The target is CHY_1414, a small protein of the UPF0102 family from Carboxydothermus. The site of interest combines one face of a helix near its N-terminus with a neighboring strand near its C-terminus, and the binder is a nanobody of 125 residues.

Target sequence: MNRRELGQKWEELAEQYLRKKGYKILTRNYQIRGGEIDIVAQDGEFLVFIEVRFRSDISFGTPSETVNEKKKASLKKAIKVYIHENFLYHLQPRVDFIGIEQKDNRFFVNHYQNVLDF

Starting nanobody: DVQLVESGGGLVNPGGSLRLSCAASGRTSDILAMGWFRQAPGKEREFVVAIFWVESGPDAVSLEGRFTISRDNAKNTVYLQINSLRPEDTAVYYCASAFPTPNGDFSLPENYDYWGQGTLVTVSS

Modelled complex:
């Protein structure tokens, strides 16, 4: 399985994880000039913007920072455009991070909620 | 709730192979992961192998050499293929299912919500 096909399978796994937790998936692979969001979902009153990452043979561990400042700016830009385009001003925006980790033919799902302040 | 029923255990010679089955019923659409554990006499329950229960996930996963978990979604069933059996593989084998849990390590039994009654595998010494 090539790297592109593997990345698609992990994004689909993250989506299924969210659906099984009761999230409503609104948009996949949202892109604008200068920003992108892997999954947009609704969790009750929260509008959740999800970044999906996969690491093979490497644990995420407890990194001090999971998103650099350039990525933060890009995400905030895309979030503002998404909310404006869809008239979703009544929902509370939230950014989540889902890391999928493979070790010894096992998969770990690490869901970090509310990883950026607004 | 989820109900799990294991089958396929038995007596087998060293070097042989065995295929265990675990049939799931109930709230199977909510299951995120299925796993196999085993418990030898006088030992703690140990993880064998697991698989994500999603349409886009792998249909089979092998653990380093001898253990392969596979799934048949149409039958709500997972299988454990055990090859090159050794006397130390003698144990009760348990099937378990897990609902989604944030930050889940599916090698840990505490992350599984429902368990089968187990099936005994005995490898001659």
């Amino acid at each position: 399985m090539n790297r592109r096909e593997l990345g698609q399978k992990w994004e689909e796994l993250a989506e299924q994880y969210l659906r099984k937790k009761g999230y409503k998936i609104l948009t996949r692979n949202y892109q604008i000039r200068g920003g992108e969001i892997d999954i947009v979902a609704q969790d009750g009153e929260f509008l959740v913007f999800i970044e999906v990452r996969f690491r093979s043979d490497i644990s995420f561990g407890t990194p001090s920072e999971t998103v650099n400042e350039k990525k933060k700016a890009s995400l905030k830009k895309a979030i503002k455009v998404y909310i404006h385009e869809n008239f979703l001003y009544h929902l509370q925006p939230r950014v989540d991070f889902i890391g999928i980790e493979q070790k010894d033919n096992r998969f770990f799902v690490n869901h970090y909620q509310n990883v950026l302040d607004f | 709730d989820v109900q799990l029923v294991e089958s396929g255990g038995g007596l087998v010679n060293p070097g042989g192979s065995l295929r265990l089955s675990c049939a799931a019923s109930g709230r199977t659409s909510d299951i995120l992961a299925m796993g196999w554990f085993r418990q030898a006499p006088g030992k703690e329950r140990e993880f064998v192998v697991a698989i994500f229960w999603v349409e886009s996930g792998p249909d089979a996963v092998s653990l380093e050499g001898r253990f392969t978990i596979s799934r048949d979604n149409a039958k709500n069933t997972v299988y454990l293929q055990i090859n090159s059996l050794r006397p130390e593989d003698t144990a009760v084998y348990y099937c378990a299912s897990a609902f989604p849990t944030p930050n889940g390590d599916f090698s840990l039994p505490e992350n599984y919500d429902y368990w089968g009654q187990g099936t005994l595998v005995t490898v001659s010494s």

Residues are numbered sequentially along each chain, with no antibody numbering scheme. Nothing here is measured: the structures are predictions, and every effect on binding reflects how a model rates the computed interface.

All three of the nanobody's binding loops reach the target at the outset. In CDR1, S29 and I31 form backbone hydrogen bonds to target K20, while L32 rests on target Y17. CDR2 leans mainly on the helix, and CDR3 spans helix and strand. Each step changes the best design so far, called the reference, and is compared with it.

## Step 1: G104R

G104, in CDR3, shares a backbone hydrogen bond with V109 of the target strand. Replacing it with arginine is disfavored by the calculation, so the starting design remains the reference. The model cannot place the variant with confidence. A long, charged side chain may be hard to fit where the two backbones meet.

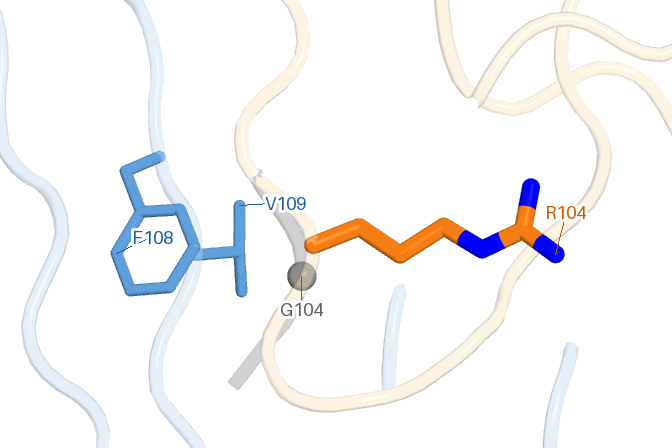
G104R beside target F108 and V109, with the old side chain in gray, the new one in orange and target residues in blue. The close-ups each come from a single predicted structure, whose polar contacts are dashed; only those that persist from model to model count as bonds in the text.

## Step 2: S56N/P100A/S107R

S56 in CDR2 touches target E12, P100 in CDR3 nestles against target Y17, K20 and K21, and binder S107 has no consistent partner. The calculation disfavors this trio of changes, and no reliable binding pose emerges. Losing the proline's contacts is a plausible cause, though the effects cannot be separated.

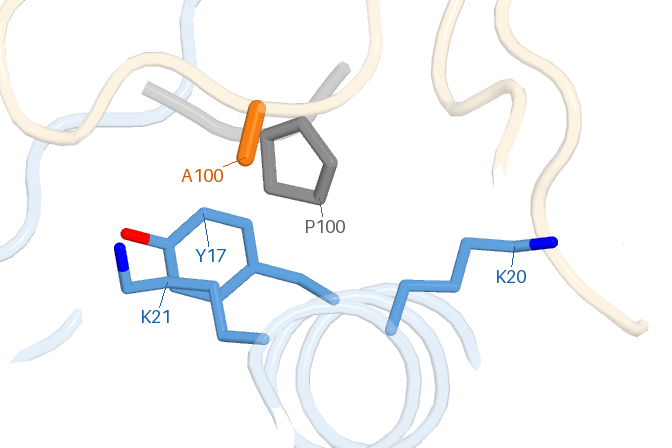
P100A near target Y17, K20 and K21, with the variant laid onto the reference pose.

## Step 3: D105F

D105 in CDR3 lies against target F108, and here it becomes a phenylalanine itself. The change is disfavored and leaves the nanobody's placement uncertain. An aromatic neighbor does not guarantee useful ring stacking, and the aspartate's charge or smaller size may matter more.

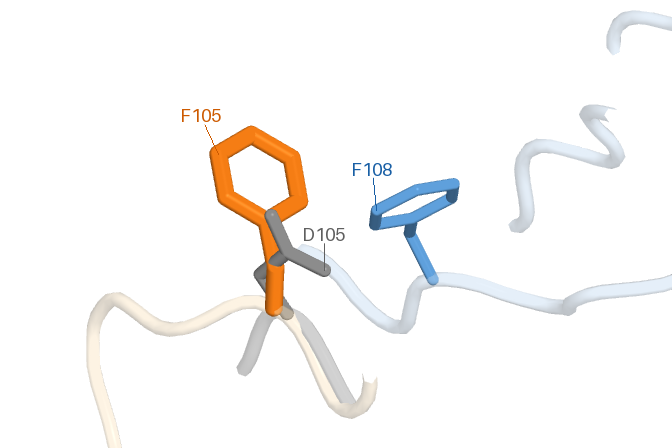
D105F next to target F108, with the variant superimposed on the reference pose.

## Step 4: P100L

Leucine replaces the proline that sits against Y17, K20 and K21 on the target helix. This is disfavored by the calculation, which finds no convincing arrangement for the complex. Leucine offers plenty of hydrophobic surface, but it lacks the ring that restrains proline's backbone and may help shape CDR3.

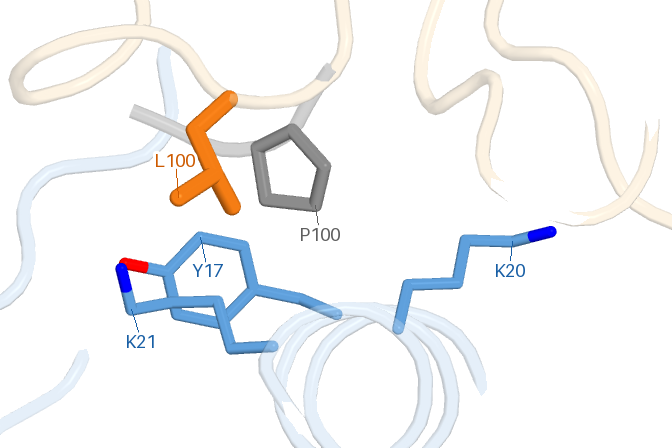
P100L laid onto the reference pose, alongside target Y17, K20 and K21.

## Step 5: P100V

The same proline, on the same patch of helix, now becomes the compact, branched valine. The calculation disfavors it, again without a trustworthy pose. Since valine is close to proline in size, the likely requirement is proline's particular geometry.

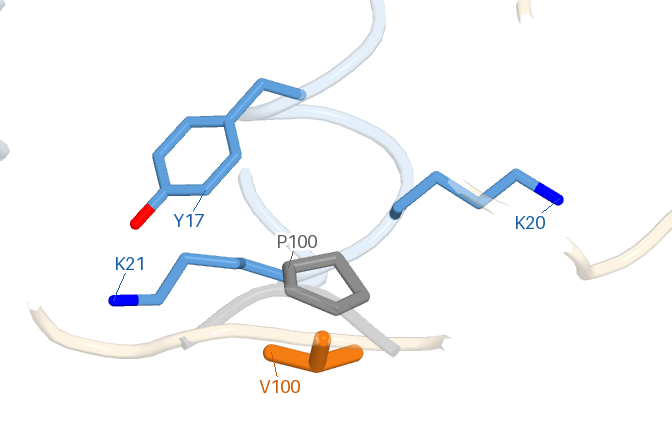
P100V with target Y17, K20 and K21.

## Step 6: T101R

T101, next along CDR3, only grazes target Y17 and V109. Arginine here is favored by the calculation, and T101R enters the reference. The new residue brushes the same partners just as lightly, so the contacts do not explain the gain.

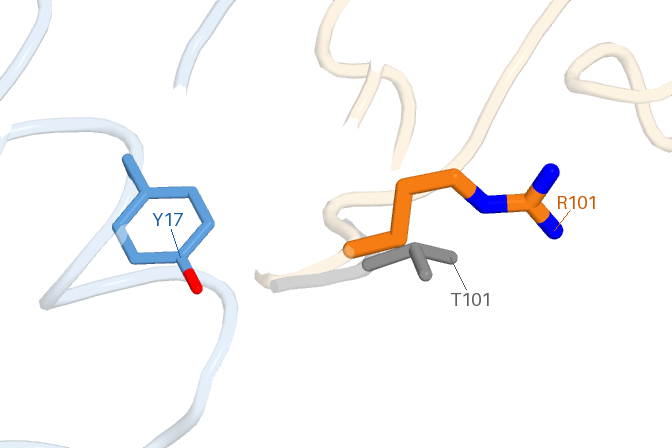
T101R beside target Y17.

## Step 7: P102D

P102 in CDR3 pairs its backbone with that of target H111. The calculation favors changing it to aspartate, so the reference now carries T101R/P102D.

D102 keeps the backbone bond, rests against target H111, and adds a salt bridge to target K21 and a hydrogen bond to target Q113. Elsewhere, binder R101 gains a backbone hydrogen bond to target Y17 and binder S56 settles against target E12, while binder P58 loses touch with target K9. The benefit probably comes from a short acidic side chain that can link the helix's lysine to the polar end of the strand.

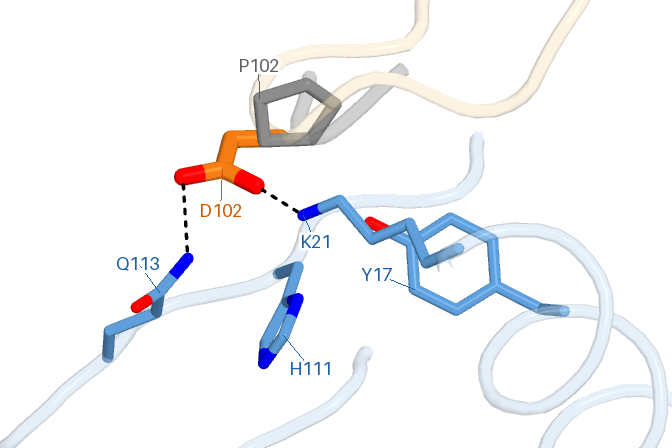
P102D among target Y17, K21, H111 and Q113.

## Step 8: R101I

R101, with its backbone hydrogen bond to target Y17, is exchanged for isoleucine. The result is disfavored, and arginine stays. I101 makes only glancing contact with target Y17 and V109, and binder D102 stops packing against target H111, although framework residue F47 picks up target F107. Isoleucine branches close to the backbone, as the original threonine does, which may suit this part of the loop poorly.

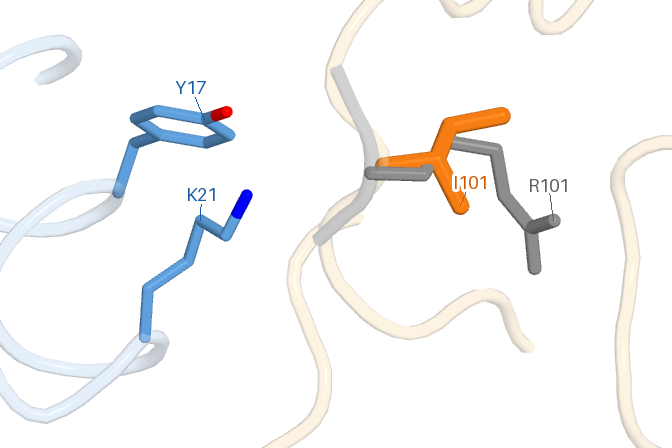
R101I near target Y17 and K21.

## Step 9: S56G/G104L/F106L

In the reference, S56 contacts target E12 and G104 pairs with the backbone of target V109. Binder F106, also in CDR3, bonds to the backbone of target F107 and lies against both that residue and target V109. Together the three changes are favored by the calculation, and all are carried forward.

Both leucines preserve the backbone bonds. L106 still rests on target F107 but no longer on V109, G56 merely skims target K9 and E12, and binder A50 loses its contact with target F107. These thinner contacts do not account for the gain, and no single change can take the credit. Position 104 does, however, evidently have room for a side chain.

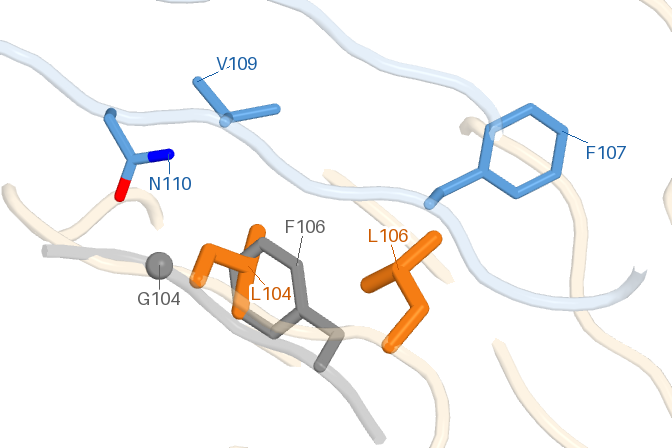
G104L and F106L along target F107, V109 and N110.

## Step 10: L104P

Proline takes the place of L104, whose backbone is hydrogen-bonded to target V109. The calculation strongly disfavors this and yields no dependable pose. Proline has no amide hydrogen to donate and fits poorly into paired strands, so it probably disrupts a pairing that glycine and leucine both allow.

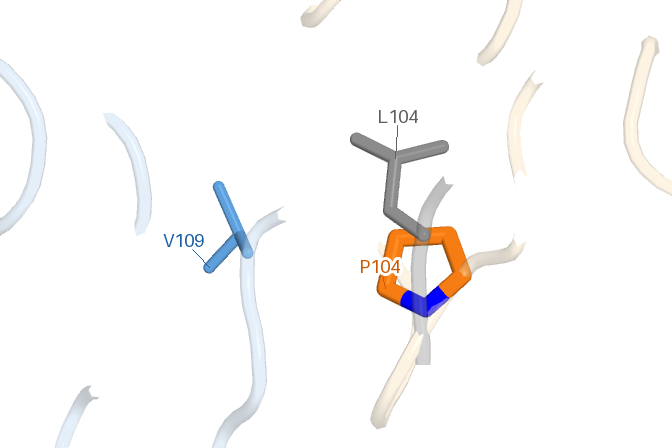
L104P opposite target V109.

## Step 11: W53N/P100V/R101G

W53 in CDR2 lightly brushes target K20, P100 sits on target Y17, K20 and K21, and R101 has its backbone bond to target Y17. The combination is strongly disfavored, with the binding pose left unresolved. P100V was already disfavored alone, and an adjacent glycine may loosen the loop further, but each change's share is unknown.

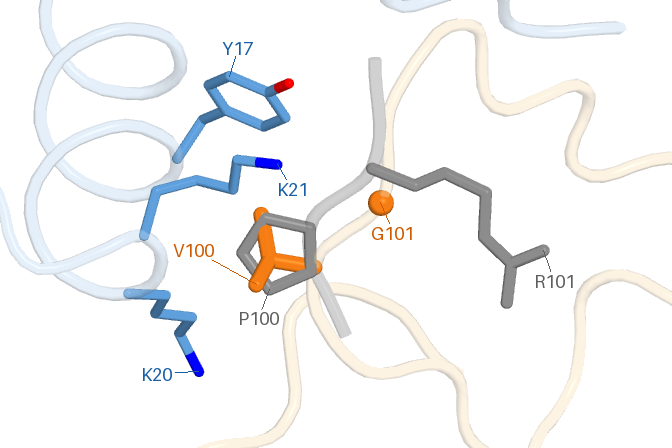
P100V and R101G beside target Y17, K20 and K21.

## Step 12: D105S

In the current reference, D105 forms a salt bridge with target R106 as well as touching target F108. Serine in its place is strongly disfavored by the calculation. The nanobody shifts on the target, and S105 finds no lasting contact. With both a small polar residue and a large aromatic one faring worse than aspartate, the negative charge looks like an anchor.

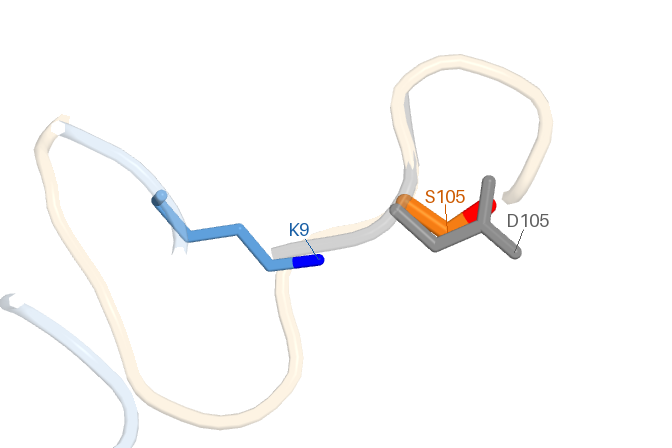
D105S with target K9, showing the earlier binder laid onto the new pose.

## Step 13: D105P

The same aspartate, partner to target R106 and F108, is now changed to proline. This variant is heavily disfavored, and the model cannot settle on how it binds. Proline removes the charge and may also kink the backbone between binder L104 and L106, both of which pair with the target strand.

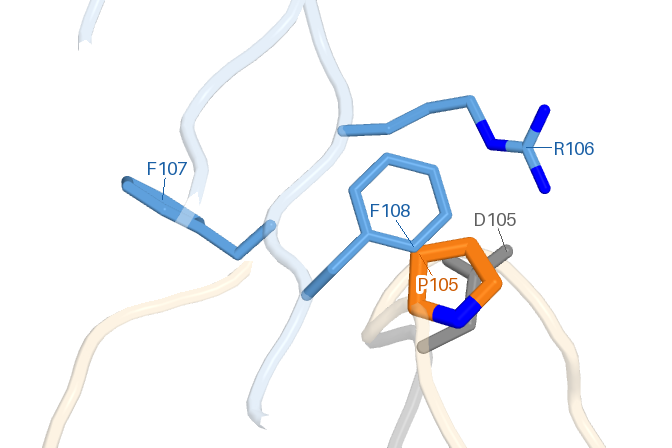
D105P placed on the reference pose, near target R106, F107 and F108.

## Step 14: F52Y/R101K/D102E

Each of these changes stays within a chemical family. F52 in CDR2 covers target L13, F107 and V109, R101 bonds to target Y17, and D102 engages target K21, H111 and Q113. The calculation strongly disfavors the set.

All of those interactions survive, and E102 even adds packing against target Q113, so the contacts leave the result unexplained. A hydroxyl in a hydrophobic patch or a longer acid could carry a cost, but none of the three changes is tested alone.

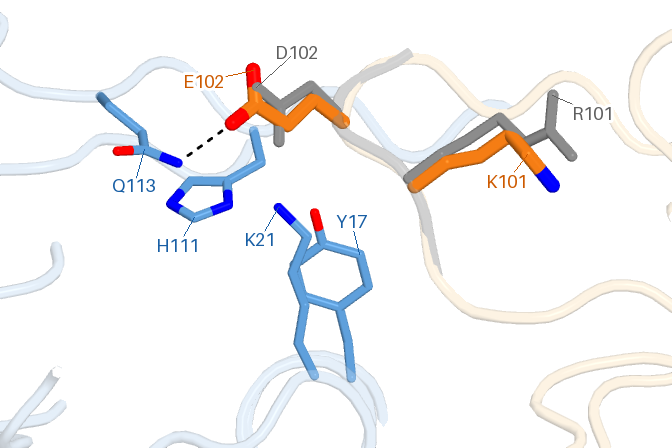
D102E and R101K among target Y17, K21, H111 and Q113.

## Step 15: F52M/V54T/P58A

All three positions lie in CDR2: F52 meets target L13, F107 and V109, V54 meets target L13 and Q16, and P58 rests on target W10. This variant is disfavored by a wide margin.

M52 loses target V109, T54 loses target L13, and A58 touches target K9 instead of W10. Each change gives up a hydrophobic partner, which suggests that the combined loss of nonpolar packing is responsible.

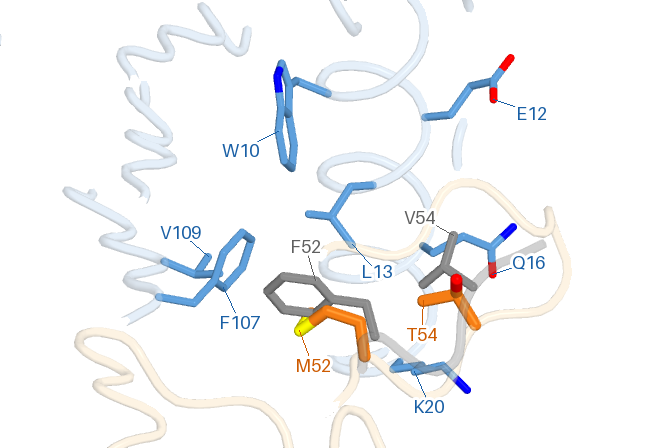
F52M and V54T with target W10, E12, L13, Q16, K20, F107 and V109.

## Step 16: G57V

G57 in CDR2 makes only faint contact with target K9. The calculation is essentially indifferent to valine here, and the reference keeps glycine. V57 does reach target W10 and L13, but the added packing may be offset by the loss of glycine's backbone freedom.

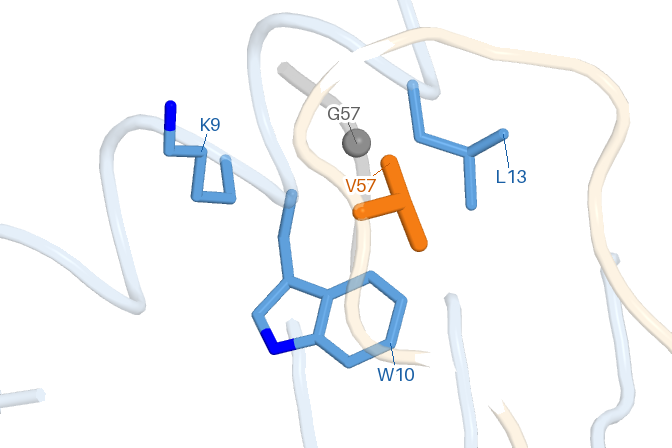
G57V near target K9, W10 and L13.

## Step 17: L106Y

Binder L106 lies against target F107 and pairs with its backbone. Changing it to tyrosine is strongly disfavored by the calculation.

Y106 retains those interactions and reaches target V109. Binder A50 and F52 gain contacts with target F107 and I100, respectively, and binder G56 gains a backbone hydrogen bond to target K9. However, binder D102 loses its backbone bond to target H111. Earlier references accommodate phenylalanine at 106, so perhaps the extra hydroxyl, or a ring in this altered loop, pulls the strand pairing out of line.

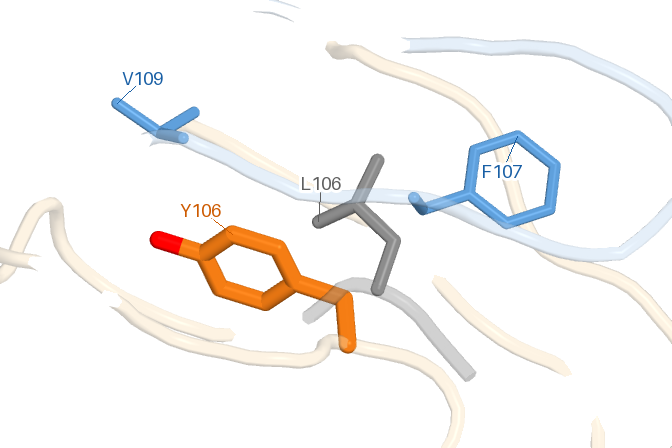
L106Y against target F107 and V109.

## Step 18: G56D

G56 in CDR2 is just within reach of target K9 and E12. Aspartate comes out about even in the calculation, leaving the reference unchanged. D56 only grazes target K9 and forms no salt bridge, consistent with a position at the edge of the interface.

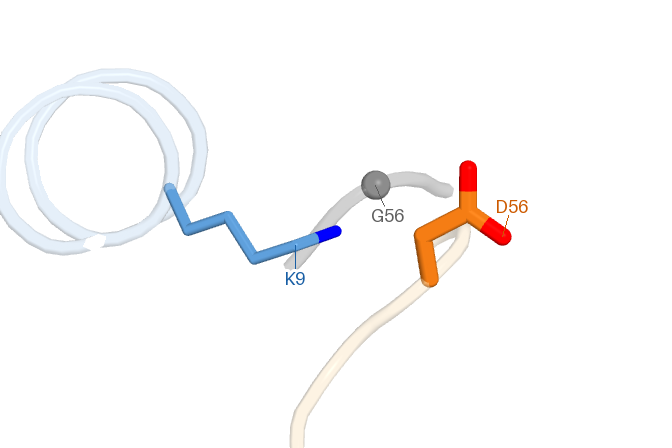
G56D beside target K9.

## The resulting design

The best design overall is the reference established in step 9, which carries S56G/T101R/P102D/G104L/F106L. The calculation strongly favors it over the starting nanobody and predicts its interface with confidence.

Final nanobody: DVQLVESGGGLVNPGGSLRLSCAASGRTSDILAMGWFRQAPGKEREFVVAIFWVEGGPDAVSLEGRFTISRDNAKNTVYLQINSLRPEDTAVYYCASAFPRDNLDLSLPENYDYWGQGTLVTVSS

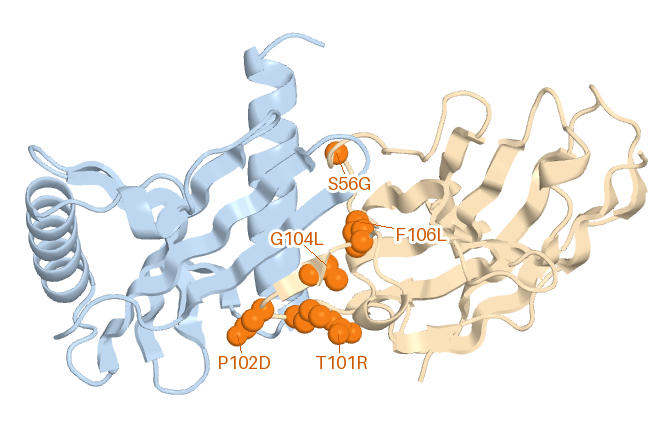
The whole final complex, with the target in pale blue, the binder in pale orange and side chains that differ from the start as orange spheres.

## What this target wants

The predictions favor a CDR3 that runs along the target strand, with binder positions 102, 104 and 106 pairing backbone to backbone with target H111, V109 and F107. Aspartates secure this stretch: D102 meets target K21 and Q113, and D105 meets target R106. Leucines fit at 104 and 106, though they are favored only as part of a combined change.

Against the helix, the predictions prefer proline at binder position 100 and arginine at 101, with CDR1 holding target Y17 and K20. In CDR2 they favor keeping the nonpolar group of F52, V54 and P58 over the patch formed by target W10, L13, F107 and V109. Binder positions 56 and 57 appear more forgiving.

The changes to avoid in the binder are proline or arginine at 104, tyrosine at 106, isoleucine at 101, and replacement of P100 or D105. Even conservative swaps can be costly in combination, and extra contacts alone do not improve predicted binding. The favored designs keep the strand pairing, the acidic anchors and the hydrophobic cover intact together.